Q: The target is a DUF1326 domain-containing protein.

Target sequence: MAPPGKEAENRRGGLCEEAGVMSGTTATVPKWHVTGDWFDTCRCDVPCPCTFAQRPTYGECDGVLAWHIRDGRYGDVSLDGLNVLMLASFVGNVWAGKHSEPYAAVFLDERADSSQREALQMIFGGQAGSWPAQFGAMFGAEMRGMEYAPVEVEVADDLSSWRAVVPGRVEASGDALDGPTTPEGTRVQSVNMPGSETGPGQVVTWGRARRNHADAFGFEWSRDGQSSKHIPFDWTGP

Starting minibinder sequence: NLEDYIGALTTRQIALLKYQFDEFAEAQPDLSDEELVELAVEKFLKDHGPEELTTEEEYDEAFDSQFAQFKEWVAEQ

This is the structural model for those sequences.
Amino acid sequence: MAPPGKEAENRRGGLCEEAGVMSGTTATVPKWHVTGDWFDTCRCDVPCPCTFAQRPTYGECDGVLAWHIRDGRYGDVSLDGLNVLMLASFVGNVWAGKHSEPYAAVFLDERADSSQREALQMIFGGQAGSWPAQFGAMFGAEMRGMEYAPVEVEVADDLSSWRAVVPGRVEASGDALDGPTTPEGTRVQSVNMPGSETGPGQVVTWGRARRNHADAFGFEWSRDGQSSKHIPFDWTGP
Amino acid sequence: NLEDYIGALTTRQIALLKYQFDEFAEAQPDLSDEELVELAVEKFLKDHGPEELTTEEEYDEAFDSQFAQFKEWVAEQ
């Protein structure tokens, strides 16, 4: 179930908040819009129960979340082609609000110039409203860090596969599921999932991770063969 | 390996055990704390232990260690 459409400022939940933020920081957030591809590689068995708002297969989850912005604008600043990657972990049922130990860290695309960096930090830091702010408030992560890096995210146009890399730190990839009753050229999909990381109303394409590896910010795991999924995102804010 | 399952419980392990304990308590409100601890530890070892606990003796040692520690932790709450 998606959180209610609260417009409250994020207390902590996006990338990170500046130390010493004072009252009255009502920075003017310009109109913005981003669309693109998101995918994860996670700890749960296929299909991830978290996406159904149920307890994780093993009671906890950790994984890679990757965003590729196909088209984006933050005021007059273009965000086309920029990538973001998050590492996250938690215990319990996030979508039921029964979770603990929520940790996250973020890699932002090093190709971003100064204006693009401001926009990415505002949007993915949960300071620019819309779904990222709502998701950040719900998850409530303790941020382990943020870093600009060579973030590579590729999603096949036909949704057959997806991959993200931060060299030496993160490697995540997945392939679309199929089976004996999956028509050739089609995808295993679901809609209106109660646990969608990109917000309500999007189509989930289910996959299986070929790689789910992280060694950064105190996160450390290496897995294959577990749940993966793709969900498009289309966010408008503030 | 076995040493990961007989040492002092980490903060993360306690969080997982507590999550399981609370889920069982809600589902089976008549169980004692000791019974709930047993269920939580069994679930944790089922979910996280099989690949690293290859004998009955290893399983029993891990269970006894975690049971004792988590039972004590619960009693201190």

A: Every structure here, and every gain, loss or lack of change, is a computational estimate rather than a measurement.

Q: What does Arg12Asn + Lys43Tyr do to the binder?

A: The modelled interaction gets far weaker. In the starting design, our template, Arg12 on helix 2 forms salt bridges with target Glu60 and Glu101, hydrogen-bonds to the Phe90 backbone and rests against Phe90 and Val91. Binder Lys43, on helix 3, sits near the like-charged target Arg55. The mutant has no reliable pose. Short, neutral asparagine probably cannot replace arginine's contacts, though either substitution could contribute.

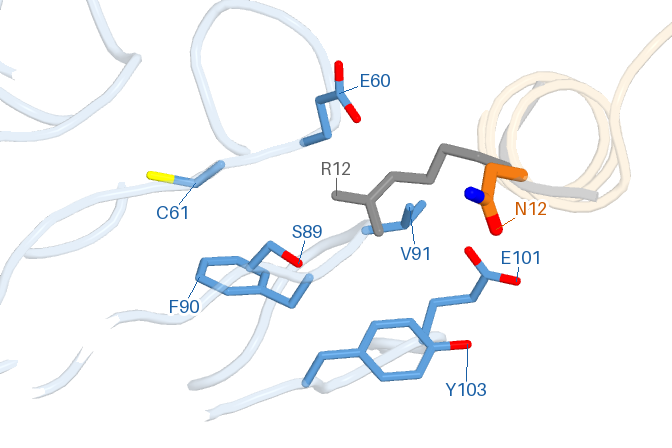
Arg12Asn overlaid on the template's pose near target Glu60, Phe90 and Glu101, with the old side chain gray, the new orange and target residues blue. The close-ups each come from a single predicted structure, whose polar contacts are dashed; some don't hold up in repeat predictions, and the text doesn't count them.

Q: And Arg12Val + Tyr19Gln?

A: The calculation strongly disfavors it and cannot place the binder with confidence. Valine lacks Arg12's charge and reach, while glutamine removes a helix 2 ring that lies against target Arg55, Val91 and Gly92. Both losses plausibly matter.

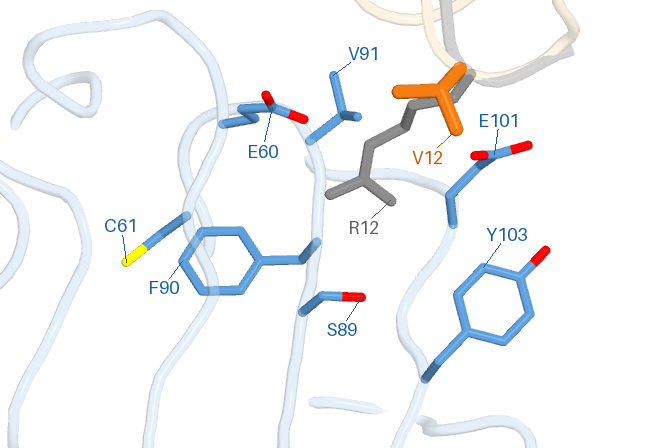
Arg12Val overlaid on the template's pose beside target Glu60, Phe90, Val91 and Glu101.

Q: What about Arg12Val + Glu26Arg?

A: The modelled interaction gets weaker, and the pose changes. Val12 meets target His99 and Met138 instead of the two glutamates. Farther along helix 2, Glu26's salt bridge to target Lys98 disappears, and Arg26 finds no lasting partner. Losing charge pairs at both positions may explain the shift.

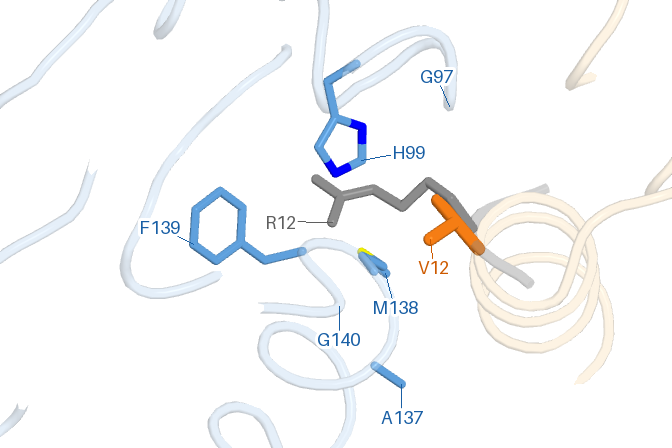
Arg12Val near target His99 and Met138, with the template laid onto the mutant's pose.

Q: How does Tyr19Glu fare alone?

A: It is heavily disfavored by the calculation, and no dependable pose emerges. The tyrosine's broad surface against target Arg55, Val91 and Gly92 appears important. A flexible acid seems a poor replacement, even with a positive charge nearby.

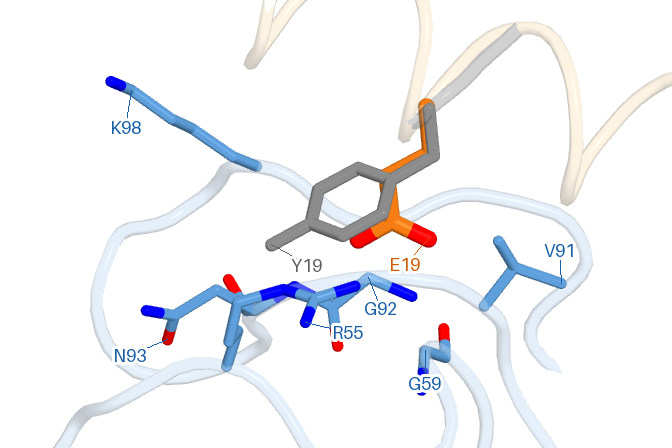
Tyr19Glu superimposed on the template's pose among target Arg55, Val91 and Gly92.

Q: What happens with Thr11Asn + His48Leu?

A: This pair weakens the modelled interaction. Binder His48, on helix 3, hydrogen-bonds to target Arg43 and the Tyr58 backbone and touches Glu60. Leucine's side chain cannot make those bonds and keeps no steady contact. On helix 2, Asn11 loses threonine's faint touch on target Glu101. Binder Glu23 gains a salt bridge to target Arg55, while Ala15 leaves target Val91. The lost histidine bonds are a likely cause, but are not isolated here.

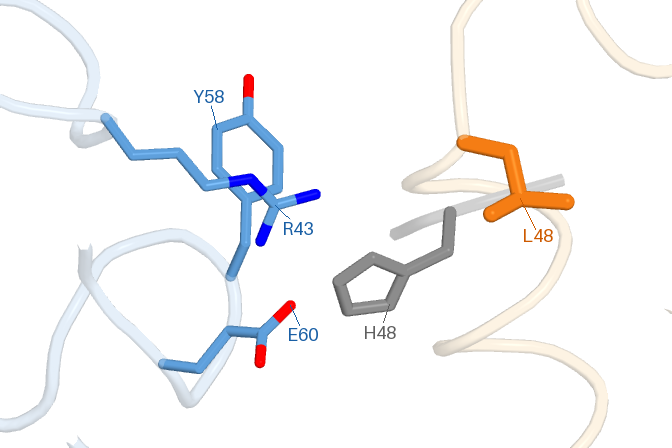
His48Leu beside target Arg43, Tyr58 and Glu60.

Q: And Lys43Gln?

A: The modelled interaction gets much stronger, and this mutant becomes the template. Neutral glutamine settles against target Arg55, where lysine presumably causes repulsion. Binder Asp47 now forms a salt bridge with that arginine, and Tyr19 trades target Val91 for Asn93. Removing one unfavorable charge seems to let a neighbor pair up too.

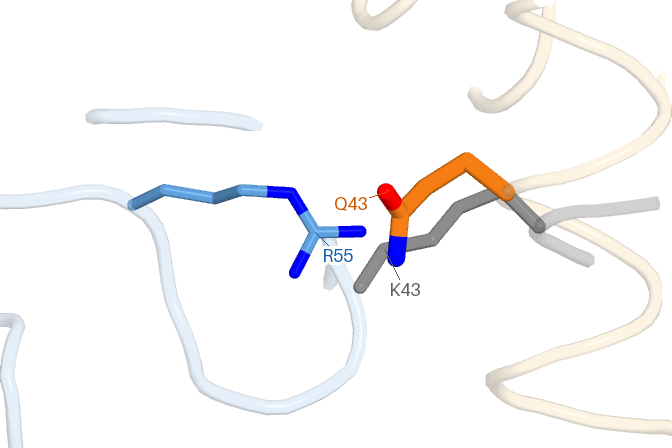
Lys43Gln next to target Arg55.

Q: What does Leu16Phe do?

A: The calculation disfavors it by a wide margin. Leu16, on helix 2, fits against target Gly59, Glu60 and Val91, whereas phenylalanine keeps only Gly59. Binder Arg12 also exchanges its salt bridge to target Glu101 for simple packing. The ring is probably too bulky for this spot.

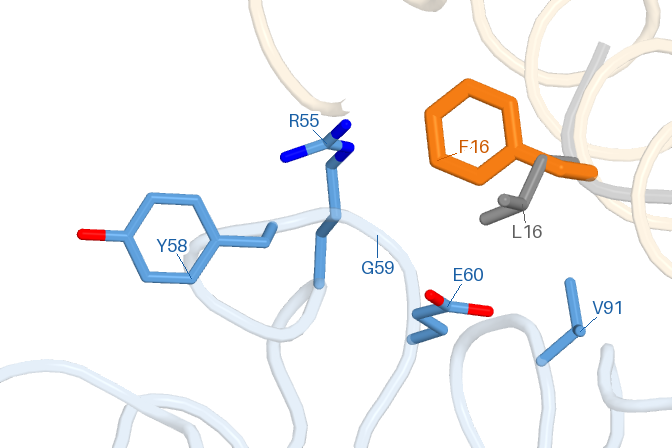
Leu16Phe with target Gly59, Glu60 and Val91.

Q: How about Gln43Glu + Asp47Glu?

A: A far weaker modelled interaction results. Binder position 43 loses its contact with target Arg55. Glu47 retains the salt bridge to that arginine but gives up aspartate's packing against target Tyr58, and Tyr19 moves from target Asn93 back to Val91. More negative charge near an arginine evidently need not help, though the two substitutions' effects cannot be separated.

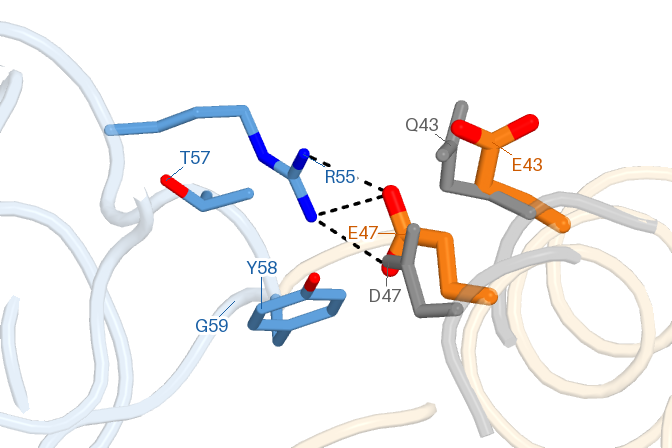
Gln43Glu + Asp47Glu around target Arg55 and Tyr58.

Q: What comes of Asp47Ala?

A: It makes the modelled interaction much weaker. Alanine still touches target Tyr58 but cannot pair with Arg55. Binder Gln43 also loses that arginine, Glu23 loses a salt bridge to target Lys98, and Tyr19 swaps target Asn93 for Val91. Aspartate seems to support a network beyond its own contacts.

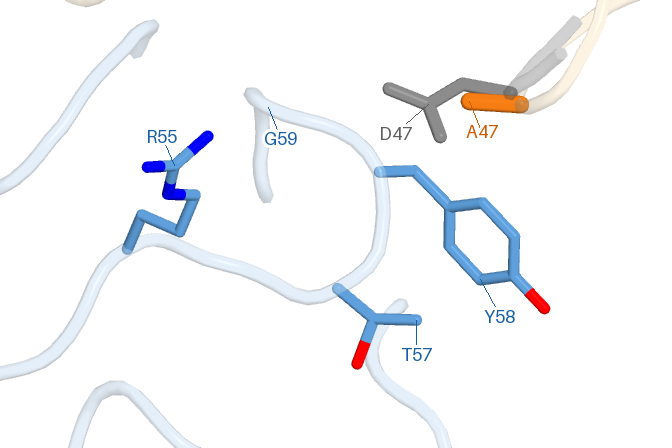
Asp47Ala facing target Arg55 and Tyr58.

Q: And Asp47Tyr?

A: This too is strongly disfavored by the calculation. Tyrosine keeps contact with target Tyr58, but the salt bridge to Arg55 goes, along with binder Gln20's hydrogen bond and Gln43's packing to the same arginine. Arg12 gains some packing against target Glu101. Together, the position 47 mutants suggest that both aspartate's charge and its short length matter.

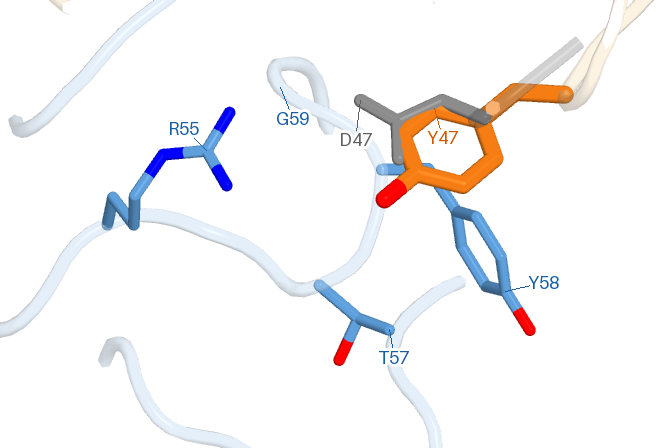
Asp47Tyr alongside target Arg55 and Tyr58.

Q: What is the effect of Thr11Ile?

A: The modelled interaction is essentially unchanged, so the template keeps threonine. Both side chains only graze target Glu101, and a more hydrophobic one presumably offers that acid little. Binder Tyr19 regains target Val91 without clear benefit.

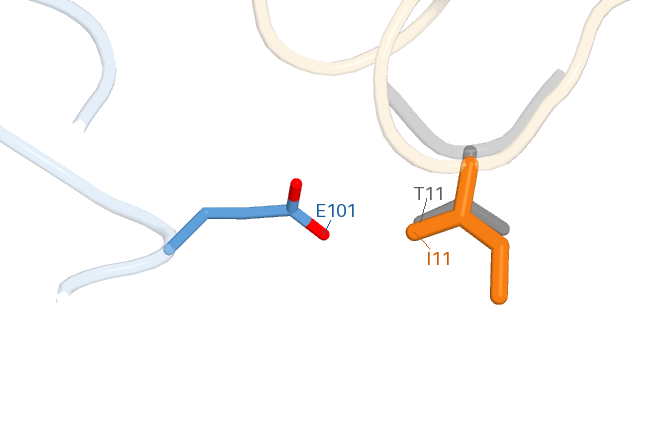
Thr11Ile near target Glu101.

Q: What about Leu16Pro?

A: The calculation sharply disfavors it and yields no trustworthy pose. Proline lacks the backbone hydrogen needed within a helix, so besides removing leucine's fit against target Gly59, Glu60 and Val91, it probably distorts helix 2 between binder Arg12 and Tyr19.

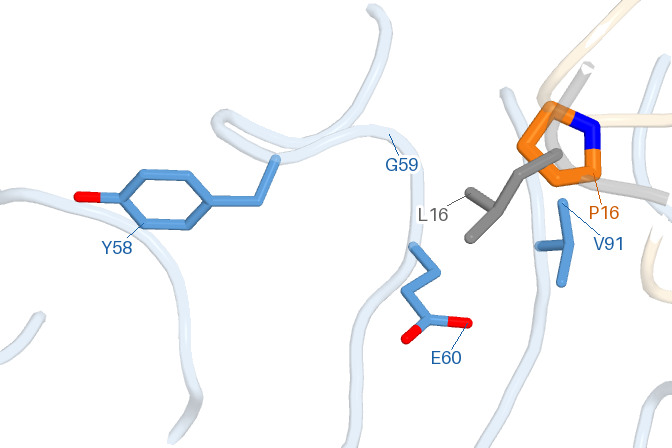
Leu16Pro laid onto the template's pose by target Gly59, Glu60 and Val91.

Q: How does Thr11Lys + Gln20Asn turn out?

A: The modelled interaction gets stronger, and both substitutions join the template. Lys11 reaches target Glu101, lying against it and forming a salt bridge. Asn20, also on helix 2, preserves glutamine's hydrogen bond to target Arg55 but not its packing. The new charge pair is a plausible explanation, consistent with uncharged isoleucine doing little, but neither substitution appears alone.

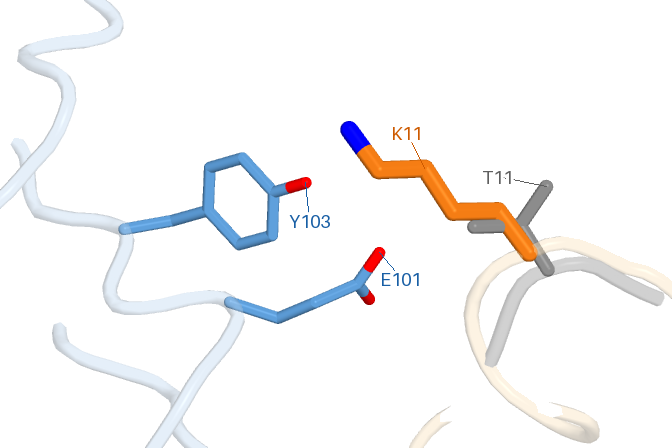
Thr11Lys with target Glu101 and Tyr103.

Q: And Leu16Val?

A: The calculation has no real preference, and leucine stays. Valine loses target Gly59 but holds Glu60 and Val91. Unlike phenylalanine or proline, a smaller aliphatic side chain apparently preserves enough of the fit.

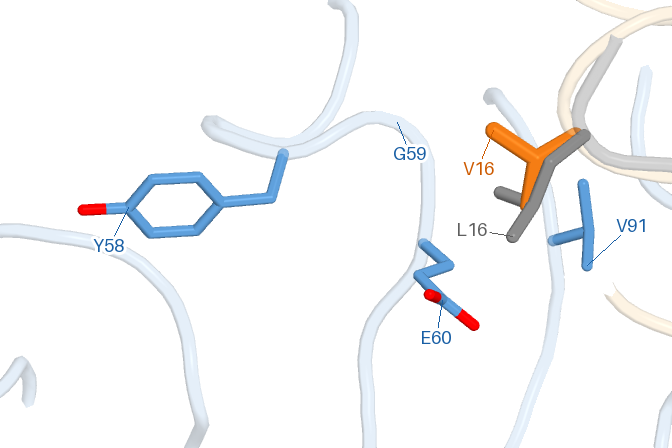
Leu16Val beside target Gly59, Glu60 and Val91.

Q: What does Thr55Ser do?

A: It leaves the modelled interaction about the same and is not kept. This binder loop position has no persistent target contact with either side chain.

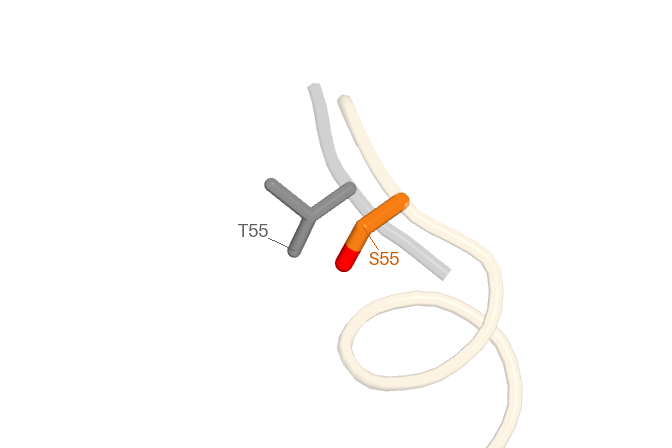
Thr55Ser, with no target residue close enough to draw.

Q: And Val37Ala + Glu76Ala?

A: The computed effect is neutral, so the template stands. These binder positions, on helices 3 and 4 respectively, make no steady contact with the target before or after, which probably explains the tolerance.

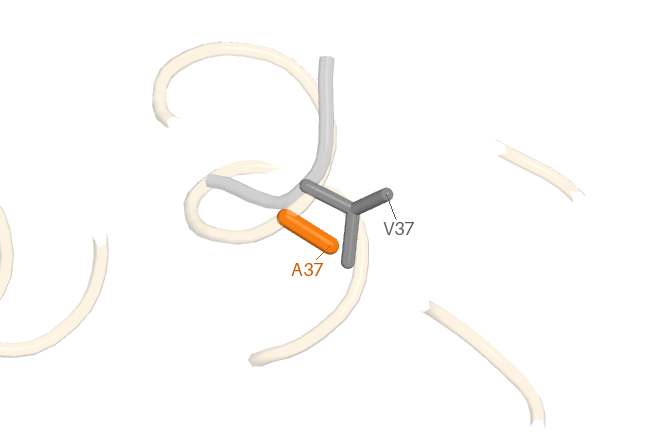
Val37Ala, with no target residue within drawing range.

Q: Which design is best overall?

A: The one carrying Thr11Lys + Gln20Asn + Lys43Gln. Its interface is confidently predicted, and its modelled interaction is far stronger than the starting design's.

Final sequence: NLEDYIGALTKRQIALLKYNFDEFAEAQPDLSDEELVELAVEQFLKDHGPEELTTEEEYDEAFDSQFAQFKEWVAEQ

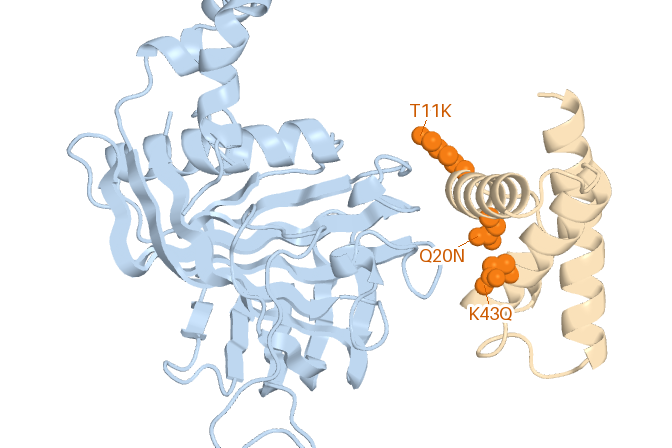
The whole final complex, with the target pale blue, the binder pale orange and the Thr11Lys + Gln20Asn + Lys43Gln side chains as orange spheres.

Q: So what does this target want from a binder?

A: On helix 2, the predictions favor long positive side chains facing the target's acids: Arg12 for Glu60 and Glu101, and probably Lys11 for Glu101. They favor leucine or valine at binder position 16, which joins Ala15 against target Val91, and tyrosine at 19 over target Arg55 and Gly92. Binder Glu23 and Glu26 supply negative charge for target Lys98.

Around target Arg55, they favor neutral, polar Gln43, short, acidic Asp47 and a hydrogen-bonding amide at position 20. Nearby, binder His48 bonds to the target's Tyr58 backbone.

They argue against lysine at 43, phenylalanine or proline at 16, an acid at 19 and replacing Asp47. Replacing Arg12 or His48 also looks costly, though that evidence comes only from paired substitutions.